# Tuning a nanobody against spore protein YabP

The target is spore protein YabP from Clostridia.

Target sequence: MADEKKRSRHTVSMEERERIRMGGVLEVVSFDEEGVMLETECGLMMIKGTALHMGKLDLDAGEIMIEGLFDSITYSDGALSEKHSFLGKLFR

Starting nanobody, numbered sequentially along its chain: QLQLVESGGGLVQAGGSMRLSCAASGSIVLAVMGWHRQAPGKQRELVAAILGSITYYDDSVKGRFTISRDNTKNTVYLQMNSLKVEDTAVYYCARKDFFDLEQTYWGQGTQVTVSS

Predicted structure:
């Protein structure tokens, strides 16, 4: 199947609150200078900060590096393999 | 207070097209935005939703309706094509913020009436 990827371990490494390197990233869902929303092997992930920018991106390897000033990292469950039905389930 | 304002509704002939807009008072880049509708005597139902590059459509509108967004205008759109009488409803814009997904913010609604 054209969309299959090798599963990889989801990792997050932060240096000096200025650089995050991550593995196990499946897709960049949304991005601006104040927030990054990622689909990962471990769920939908939001990163908040300022002056955020994508330093390196290799989604085939599931790797991403983001630079900026980071405030928080938050996960939400349920988006691992069925992100479209996830949106349907969110609304009442 | 967050505000969502719908516009673009009205009367349209079956088979026609219409575009709804929902202007938000704040950034929609990191929000889940959606369109719901409520026909007389029926429950409100989700029609379409968007989060970044991810979209969802109810089966009853798939292929006919398109949700999109303009982040610079904080506006989400619903392009409705091939309209049917059963699409007649009040259409509501909805928003969920990522950090409070249990809370839904609603607009006031815009009437769409499809005549045969």
């Amino acid at each position: 199947m054209a969309d299959e990827k090798k599963r990889s371990r989801h990792t997050v490494s932060m240096e000096e609150r200025e650089r995050i390197r991550m593995g196990g990233v499946l897709e960049v869902v949304s991005f601006d200078e104040e927030g990054v929303m990622l689909e990962t092997e471990c769920g939908l992930m939001m990163i908040k900060g300022t002056a955020l920018h994508m330093g390196k991106l290799d989604l085939d390897a599931g790797e991403i590096m983001i630079e900026g000033l980071f405030d928080s990292i938050t996960y939400s469950d349920g988006a691992l393999s069925e992100k479209h039905s996830f949106l349907g389930k969110l609304f009442r | 207070q967050l505000q969502l304002v719908e516009s673009g509704g009205g009367l349209v002939q079956a088979g026609g097209s219409m575009r709804l807009s929902c202007a938000a008072s704040g950034s929609i880049v990191l929000a889940v935005m959606g369109w719901h509708r409520q026909a007389p005597g029926k429950q409100r139902e989700l029609v379409a939703a968007i989060l970044g590059s991810i979209t969802y459509y109810d089966d009853s509108v798939k292929g006919r309706f398109t949700i999109s967004r303009d982040n610079t205008k904080n506006t989400v759109y619903l392009q409705m094509n091939s309209l049917k009488v059963e699409d007649t409803a009040v259409y509501y814009c909805a928003r969920k913020d990522f950090f409070d997904l249990e809370q839904t913010y609603w607009g006031q609604g815009t009437q769409v009436t499809v005549s045969s």

Every structure and binding outcome here comes from computation rather than experiment.

## Trial 1: S27K, T55I, Q103K

The binder's S27 in CDR1 and Q103 in CDR3 have no lasting target contact, while T55 in CDR2 makes a backbone hydrogen bond to target H84. Placed in the starting design, these swaps shift predicted binding favorably, and the variant becomes the running best.

K27 forms salt bridges with target D32 and E33, and binder L30 gains contact with target S30. I55 only grazes target H84 and L87, and K103 stays free. Charge pairing is a plausible benefit, though no swap is tested alone.

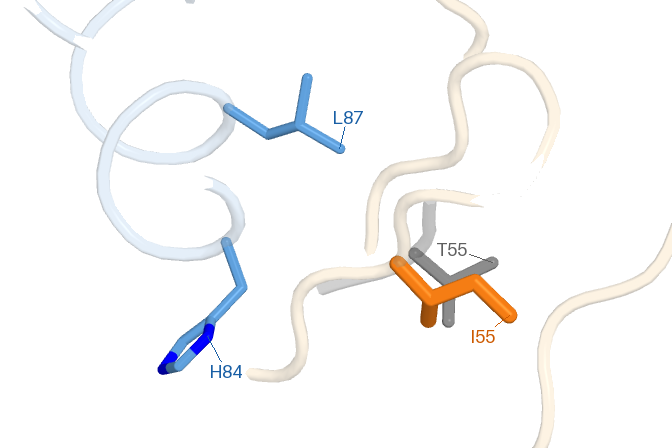
T55I beside target H84 and L87, with the old side chain gray, the new one orange and target residues blue. These views use one predicted model apiece and draw its polar contacts as dashes; the text goes by what most predictions agree on, which may be fewer bonds.

## Trial 2: L30Y, L51F, A94K, T104V

Binder L30 in CDR1 rests on target S30, D32 and G35, and L51 in CDR2 on target M37 and L87. In CDR3, A94 and T104 both meet target F91. Carrying these swaps, the binder is predicted to interact far more weakly than the running best.

No reliable pose emerges. A lysine crowded against the greasy F91 ring could be costly, as could the added aromatic bulk.

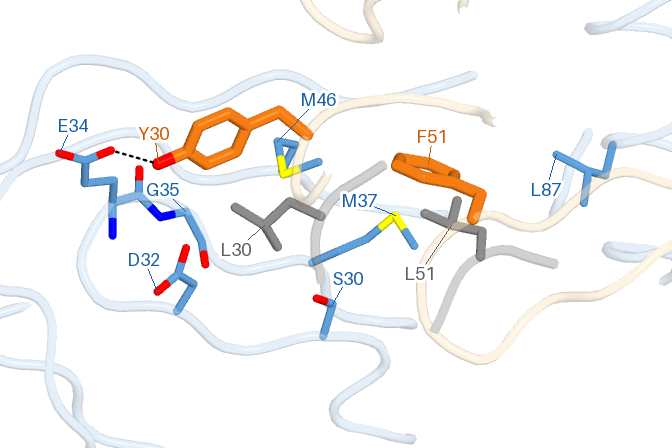
L30Y and L51F near target S30, D32, G35, M37 and L87.

## Trial 3: K27S, V29T, I54L, F99S

K27 pairs with target D32 and E33, while binder V29 touches target D32 and makes a backbone hydrogen bond to target S30. I54 lies against target V29, K83 and L87, and F99 in CDR3 against target G35 and K48. All told, this variant is predicted to bind more weakly.

T29 keeps the valine's contacts, but S27 gives up the salt bridges, L54 loses target L87, and S99 merely brushes target K48. These losses probably add up.

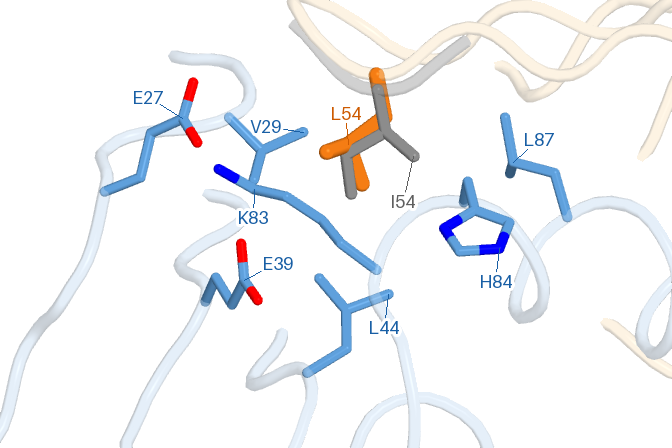
I54L among target V29, K83 and L87.

## Trial 4: K27S, V29T, I55T, K103Y

Binder K27 and V29 both engage target D32, I55 skims target H84 and L87, and K103 has no steady partner. These swaps shift predicted binding sharply for the worse.

The variant cannot be placed with confidence, so contacts offer no explanation. S27 and T55 were both in the starting design, which casts some suspicion on T29, Y103 or their combination.

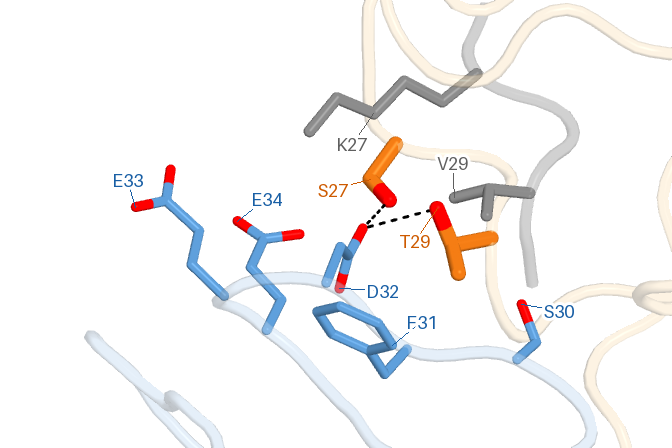
V29T and K27S beside target S30, D32 and E33.

## Trial 5: L30M, L51F, S53G

Binder S53 in CDR2 hydrogen-bonds to target E27 and pairs backbone to backbone with target V29. L30 sits on target S30, D32 and G35, and L51 on target M37 and L87. With these swaps, the modelled interaction is weaker than that of the running best.

M30 and F51 keep those contacts and add target F31 and S30, respectively, but G53 loses the serine's hydrogen bonds. Extra packing apparently cannot make up for a looser hold on the target strand.

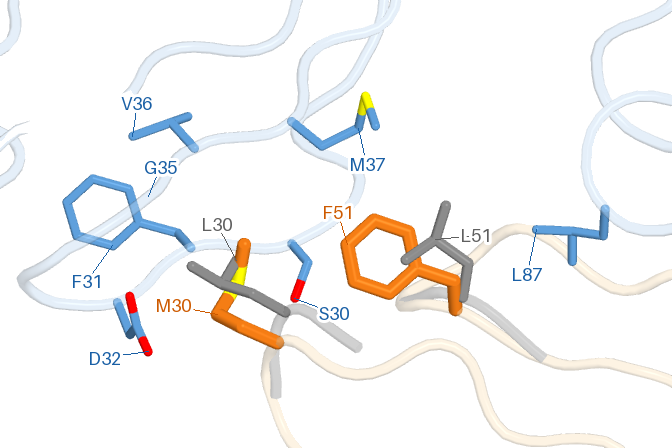
L30M and L51F near target S30, F31, M37 and L87.

## Trial 6: K27E, L30P, S53I

K27 bridges to target D32 and E33, L30 covers target S30, D32 and G35, and S53 bonds to target E27 and V29. Overall, the variant is expected to bind more weakly.

E27 of the binder brings a negative charge close to target E34. P30 touches only target G35, and binder V29 loses its backbone hydrogen bond. I53 keeps the backbone pairing but simply leans on target E27. Repulsion and lost hydrogen bonds likely both contribute.

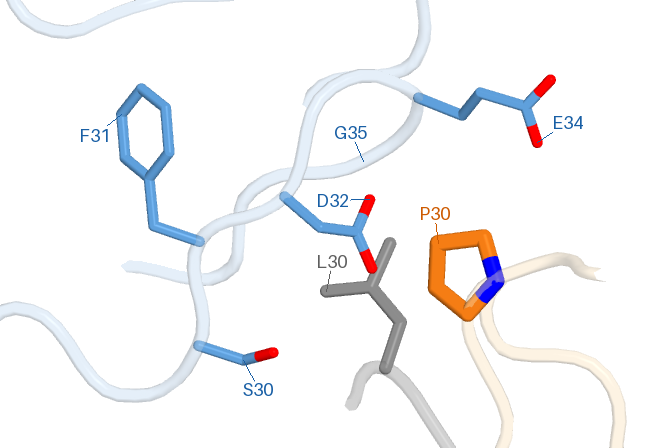
L30P beside target S30, D32 and G35.

## Trial 7: L51W, I55L, Y56T, T104W

In CDR2, L51 meets target M37 and L87, I55 lightly touches target H84 and L87, and Y56 lies across target H84, L87 and G88. T104 contacts target F91. Placed in the running best, the swaps shift computed binding unfavorably.

Both tryptophans reach more hydrophobic surface, and L55 makes a backbone hydrogen bond to target H84. However, T56 retains only target L87, binder L46 leaves target G88, and S53 loses its bond to target E27. The large rings may gain contact by unsettling the fit elsewhere.

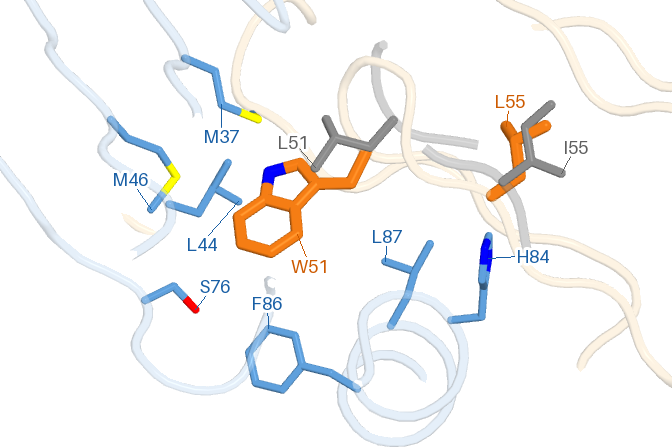
L51W and I55L among target M37, L44, M46, H84, F86 and L87.

## Trial 8: L30Y, M33Y, F99W

L30 rests on target S30, D32 and G35, binder M33 just reaches target F91, and F99 meets target G35 and K48. Carrying these larger residues, the binder has a weaker predicted interaction than the running best.

Y30 hydrogen-bonds to the backbone of target E34 and reaches target M46, but leaves S30 and D32 of the target. W99 touches target M46, K48 and T74, while Y33 stays marginal. The contacts do not clearly explain the decline.

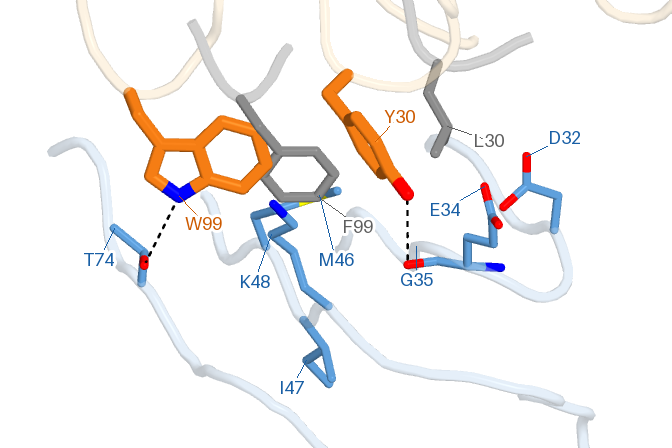
L30Y and F99W near target E34, G35, M46, K48 and T74.

## Trial 9: A49Y, S53G, Y56N

In CDR2, A49 sits against target L87 and F91, S53 bonds to target E27 and V29, and Y56 covers target H84, L87 and G88. All told, predicted binding is weaker.

Y49 finds no new partners, G53 keeps only the backbone pairing, and N56 touches only target H84. Binder L46 also loses target G88, so a poorer fit around the target helix may be part of the cost.

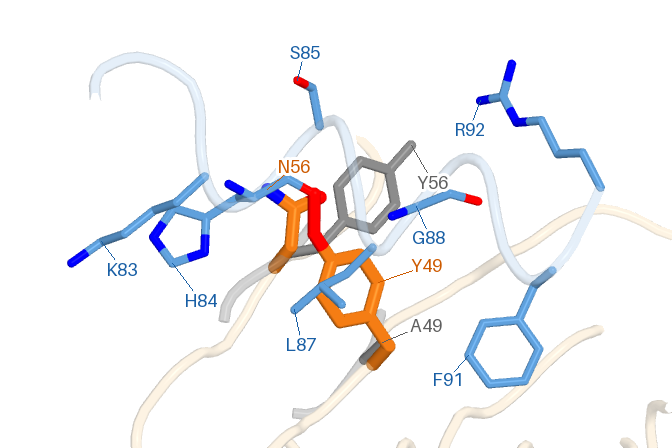
A49Y and Y56N beside target H84, L87, G88 and F91.

## Trial 10: I50T, L51I

Binder I50 hardly reaches target L87, while L51 presses on target M37 and L87. These swaps leave predicted binding about where it was, and are not carried forward.

T50 remains peripheral, I51 keeps only target M37, and binder K96 loses its hydrogen bond to the backbone of target L90. Those particular lost contacts seem to matter little.

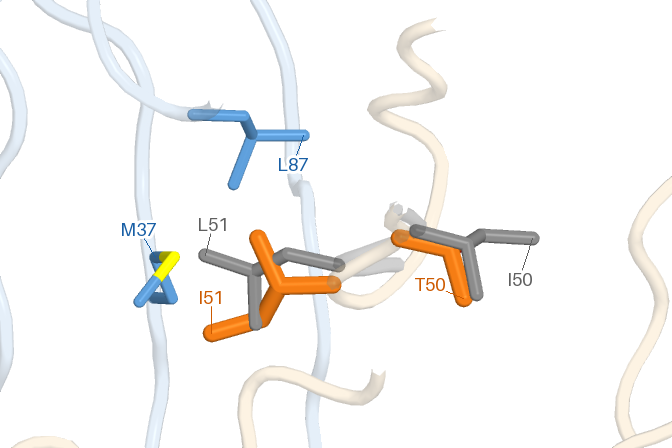
L51I and I50T beside target M37 and L87.

## Trial 11: L51Y, G52A

L51 contacts target M37 and L87, and its neighbor G52 lies just within reach of target V29 and S30. With this pair of swaps, the computed interaction is far weaker than that of the running best.

No convincing pose results. Glycine may allow a close approach or backbone turn that alanine cannot, or the tyrosine's hydroxyl may sit badly among hydrophobic residues. This trial cannot separate the two.

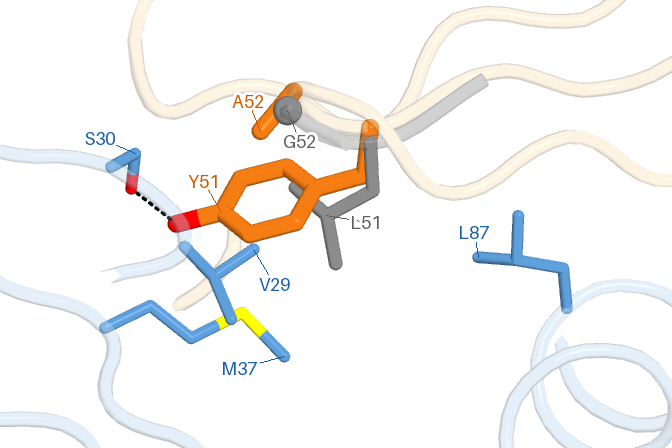
L51Y and G52A near target V29, S30, M37 and L87.

## Trial 12: L30F, G52L, Y56Q, A94D

Binder L30 and G52 sit by target S30, Y56 covers target H84, L87 and G88, and A94 meets target F91. Taken together, the swaps give much weaker predicted binding.

The binding geometry is uncertain. As in trial 2, position 94 gains a charge where it faced an aromatic ring, and as in trial 11, G52 gains a side chain. Either could be disruptive.

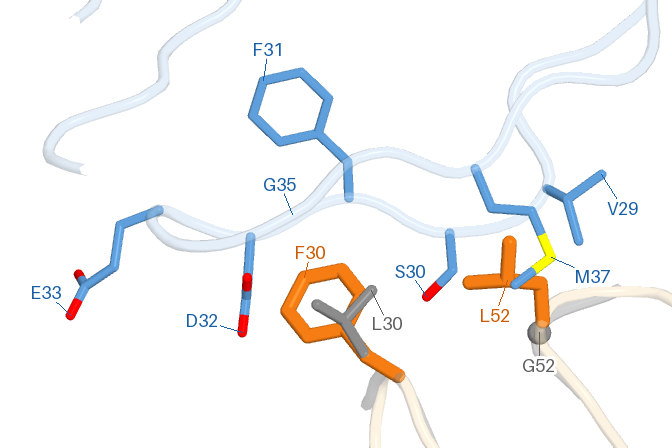
L30F and G52L, with the variant laid onto the earlier design's pose, near target V29, S30, D32 and M37.

## Trial 13: L30K, I50V, I54L

L30 touches target S30, D32 and G35, I50 grazes target L87, and I54 nestles against target V29, K83 and L87. Placed in the running best, these swaps cause a large unfavorable shift in predicted binding.

Without a trustworthy pose, the cause is unclear. I54L also featured in the weaker trial 3, hinting that isoleucine's branching matters. Lysine near target D32 sounds attractive, but does not rescue this combination.

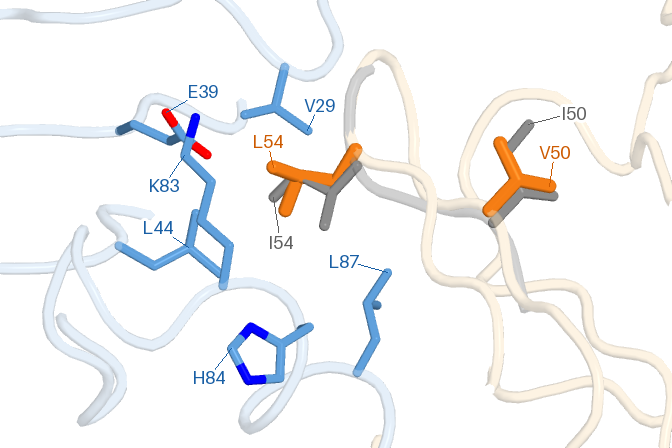
I54L and I50V near target V29, K83 and L87.

## Trial 14: A31S, F98I

A31 in CDR1 has no steady target contact, and F98 in CDR3 lies on target M37 and M46. Carrying these swaps, the binder forms a stronger predicted interaction, and both join the running best.

S31 still has no regular partner, and I98 keeps only target M37, so the contacts do not explain the gain. A smaller hydrophobe may fit more comfortably, or serine may suit the loop.

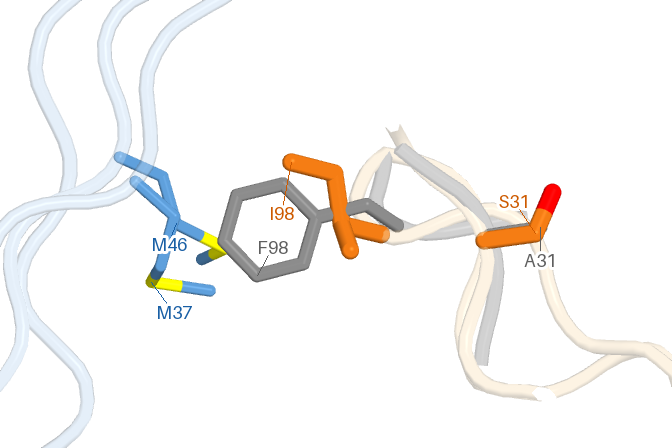
F98I and A31S with target M37 and M46.

## Trial 15: K27S, V29I, L30N, S53T

K27 forms salt bridges with target D32 and E33, and binder V29 and L30 both engage target S30 and D32. S53 bonds to target E27 and V29. All told, this variant is predicted to bind more strongly, and it becomes the running best.

N30 hydrogen-bonds to target S30, D32 and the backbone of G35. T53 preserves the serine's bonds and adds packing against target E27. These gains appear to outweigh losing the salt bridges and the backbone hydrogen bonds of binder positions 29 and 96. I29 still rests on target D32. Asparagine's amide seems well matched to this polar patch, though its share is not isolated.

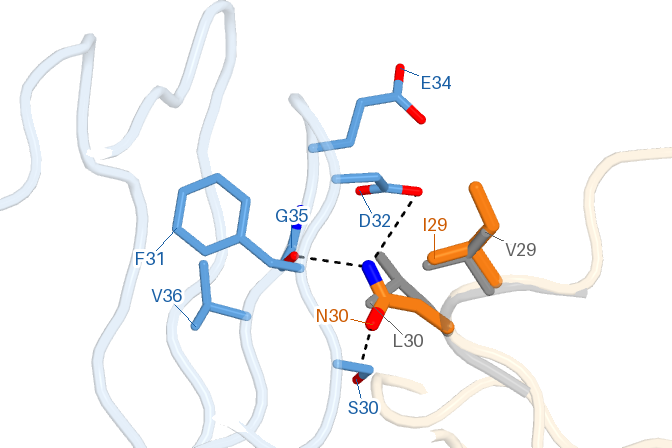
L30N and V29I beside target S30, D32 and G35.

## Trial 16: S27E, G52Y, Y56F, L101A

S27 brushes target D32, and G52 skims target V29 and S30. Y56 lies on target L87 and G88, and L101 in CDR3 on target F86 and L90. These swaps shift predicted binding steeply downward and are not kept.

No dependable pose is found. Possible causes include a negative charge by the target's acidic patch, a large ring replacing glycine, and less hydrophobic cover for the target helix.

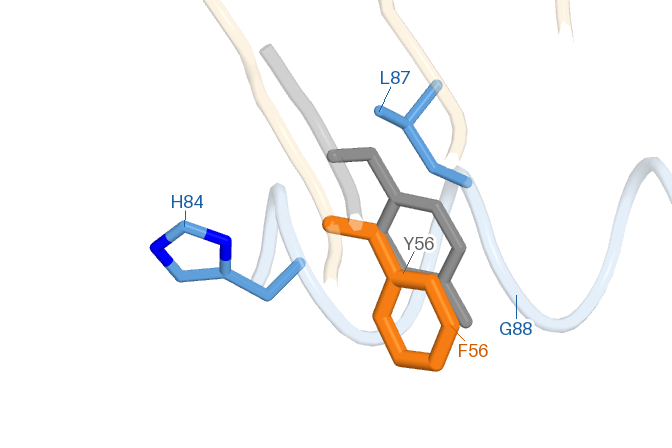
Y56F beside target H84, L87 and G88.

## The final design

The overall best is the trial 15 variant, predicted to bind far better than the start. It carries V29I, L30N, A31S, S53T, T55I, F98I and Q103K, with position 27 back to serine.

Final sequence: QLQLVESGGGLVQAGGSMRLSCAASGSIINSVMGWHRQAPGKQRELVAAILGTIIYYDDSVKGRFTISRDNTKNTVYLQMNSLKVEDTAVYYCARKDIFDLEKTYWGQGTQVTVSS

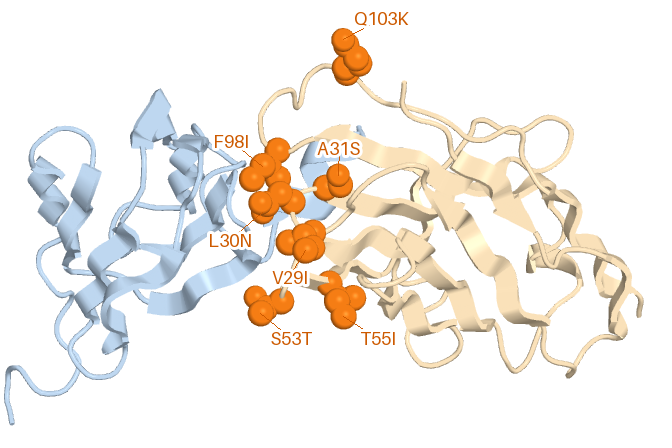
The final complex, with the target pale blue, the binder pale orange and side chains that differ from the start as orange spheres.

## What YabP wants from a binder

The predictions favor a hydrophobic cradle for the target helix around F86, L87, L90 and F91. Binder V32, L46, Y56 and L101 line it, helped by H36, K96 and the small A49 and A94. Nearby, midsized aliphatic residues at binder positions 51 and 98 suit target M37, and the ring of F99 covers target G35, I47 and K48.

Along the target strand from E27 to D32, the predictions favor compact hydrogen-bonding residues: asparagine at binder position 30 and threonine or serine at 53, flanked by I29 and I54 for packing. Lysine at binder position 27 can pair with the target's acids, but the best design does without it.

The changes to avoid in the binder are glutamate at 27, a charge at 94, replacement of G52, leucine at 54, and aromatic rings at 30 or 51. Each appears only in variants with weaker predicted binding, though always alongside other swaps. Across these predictions, a close chemical and geometric fit does better than added bulk.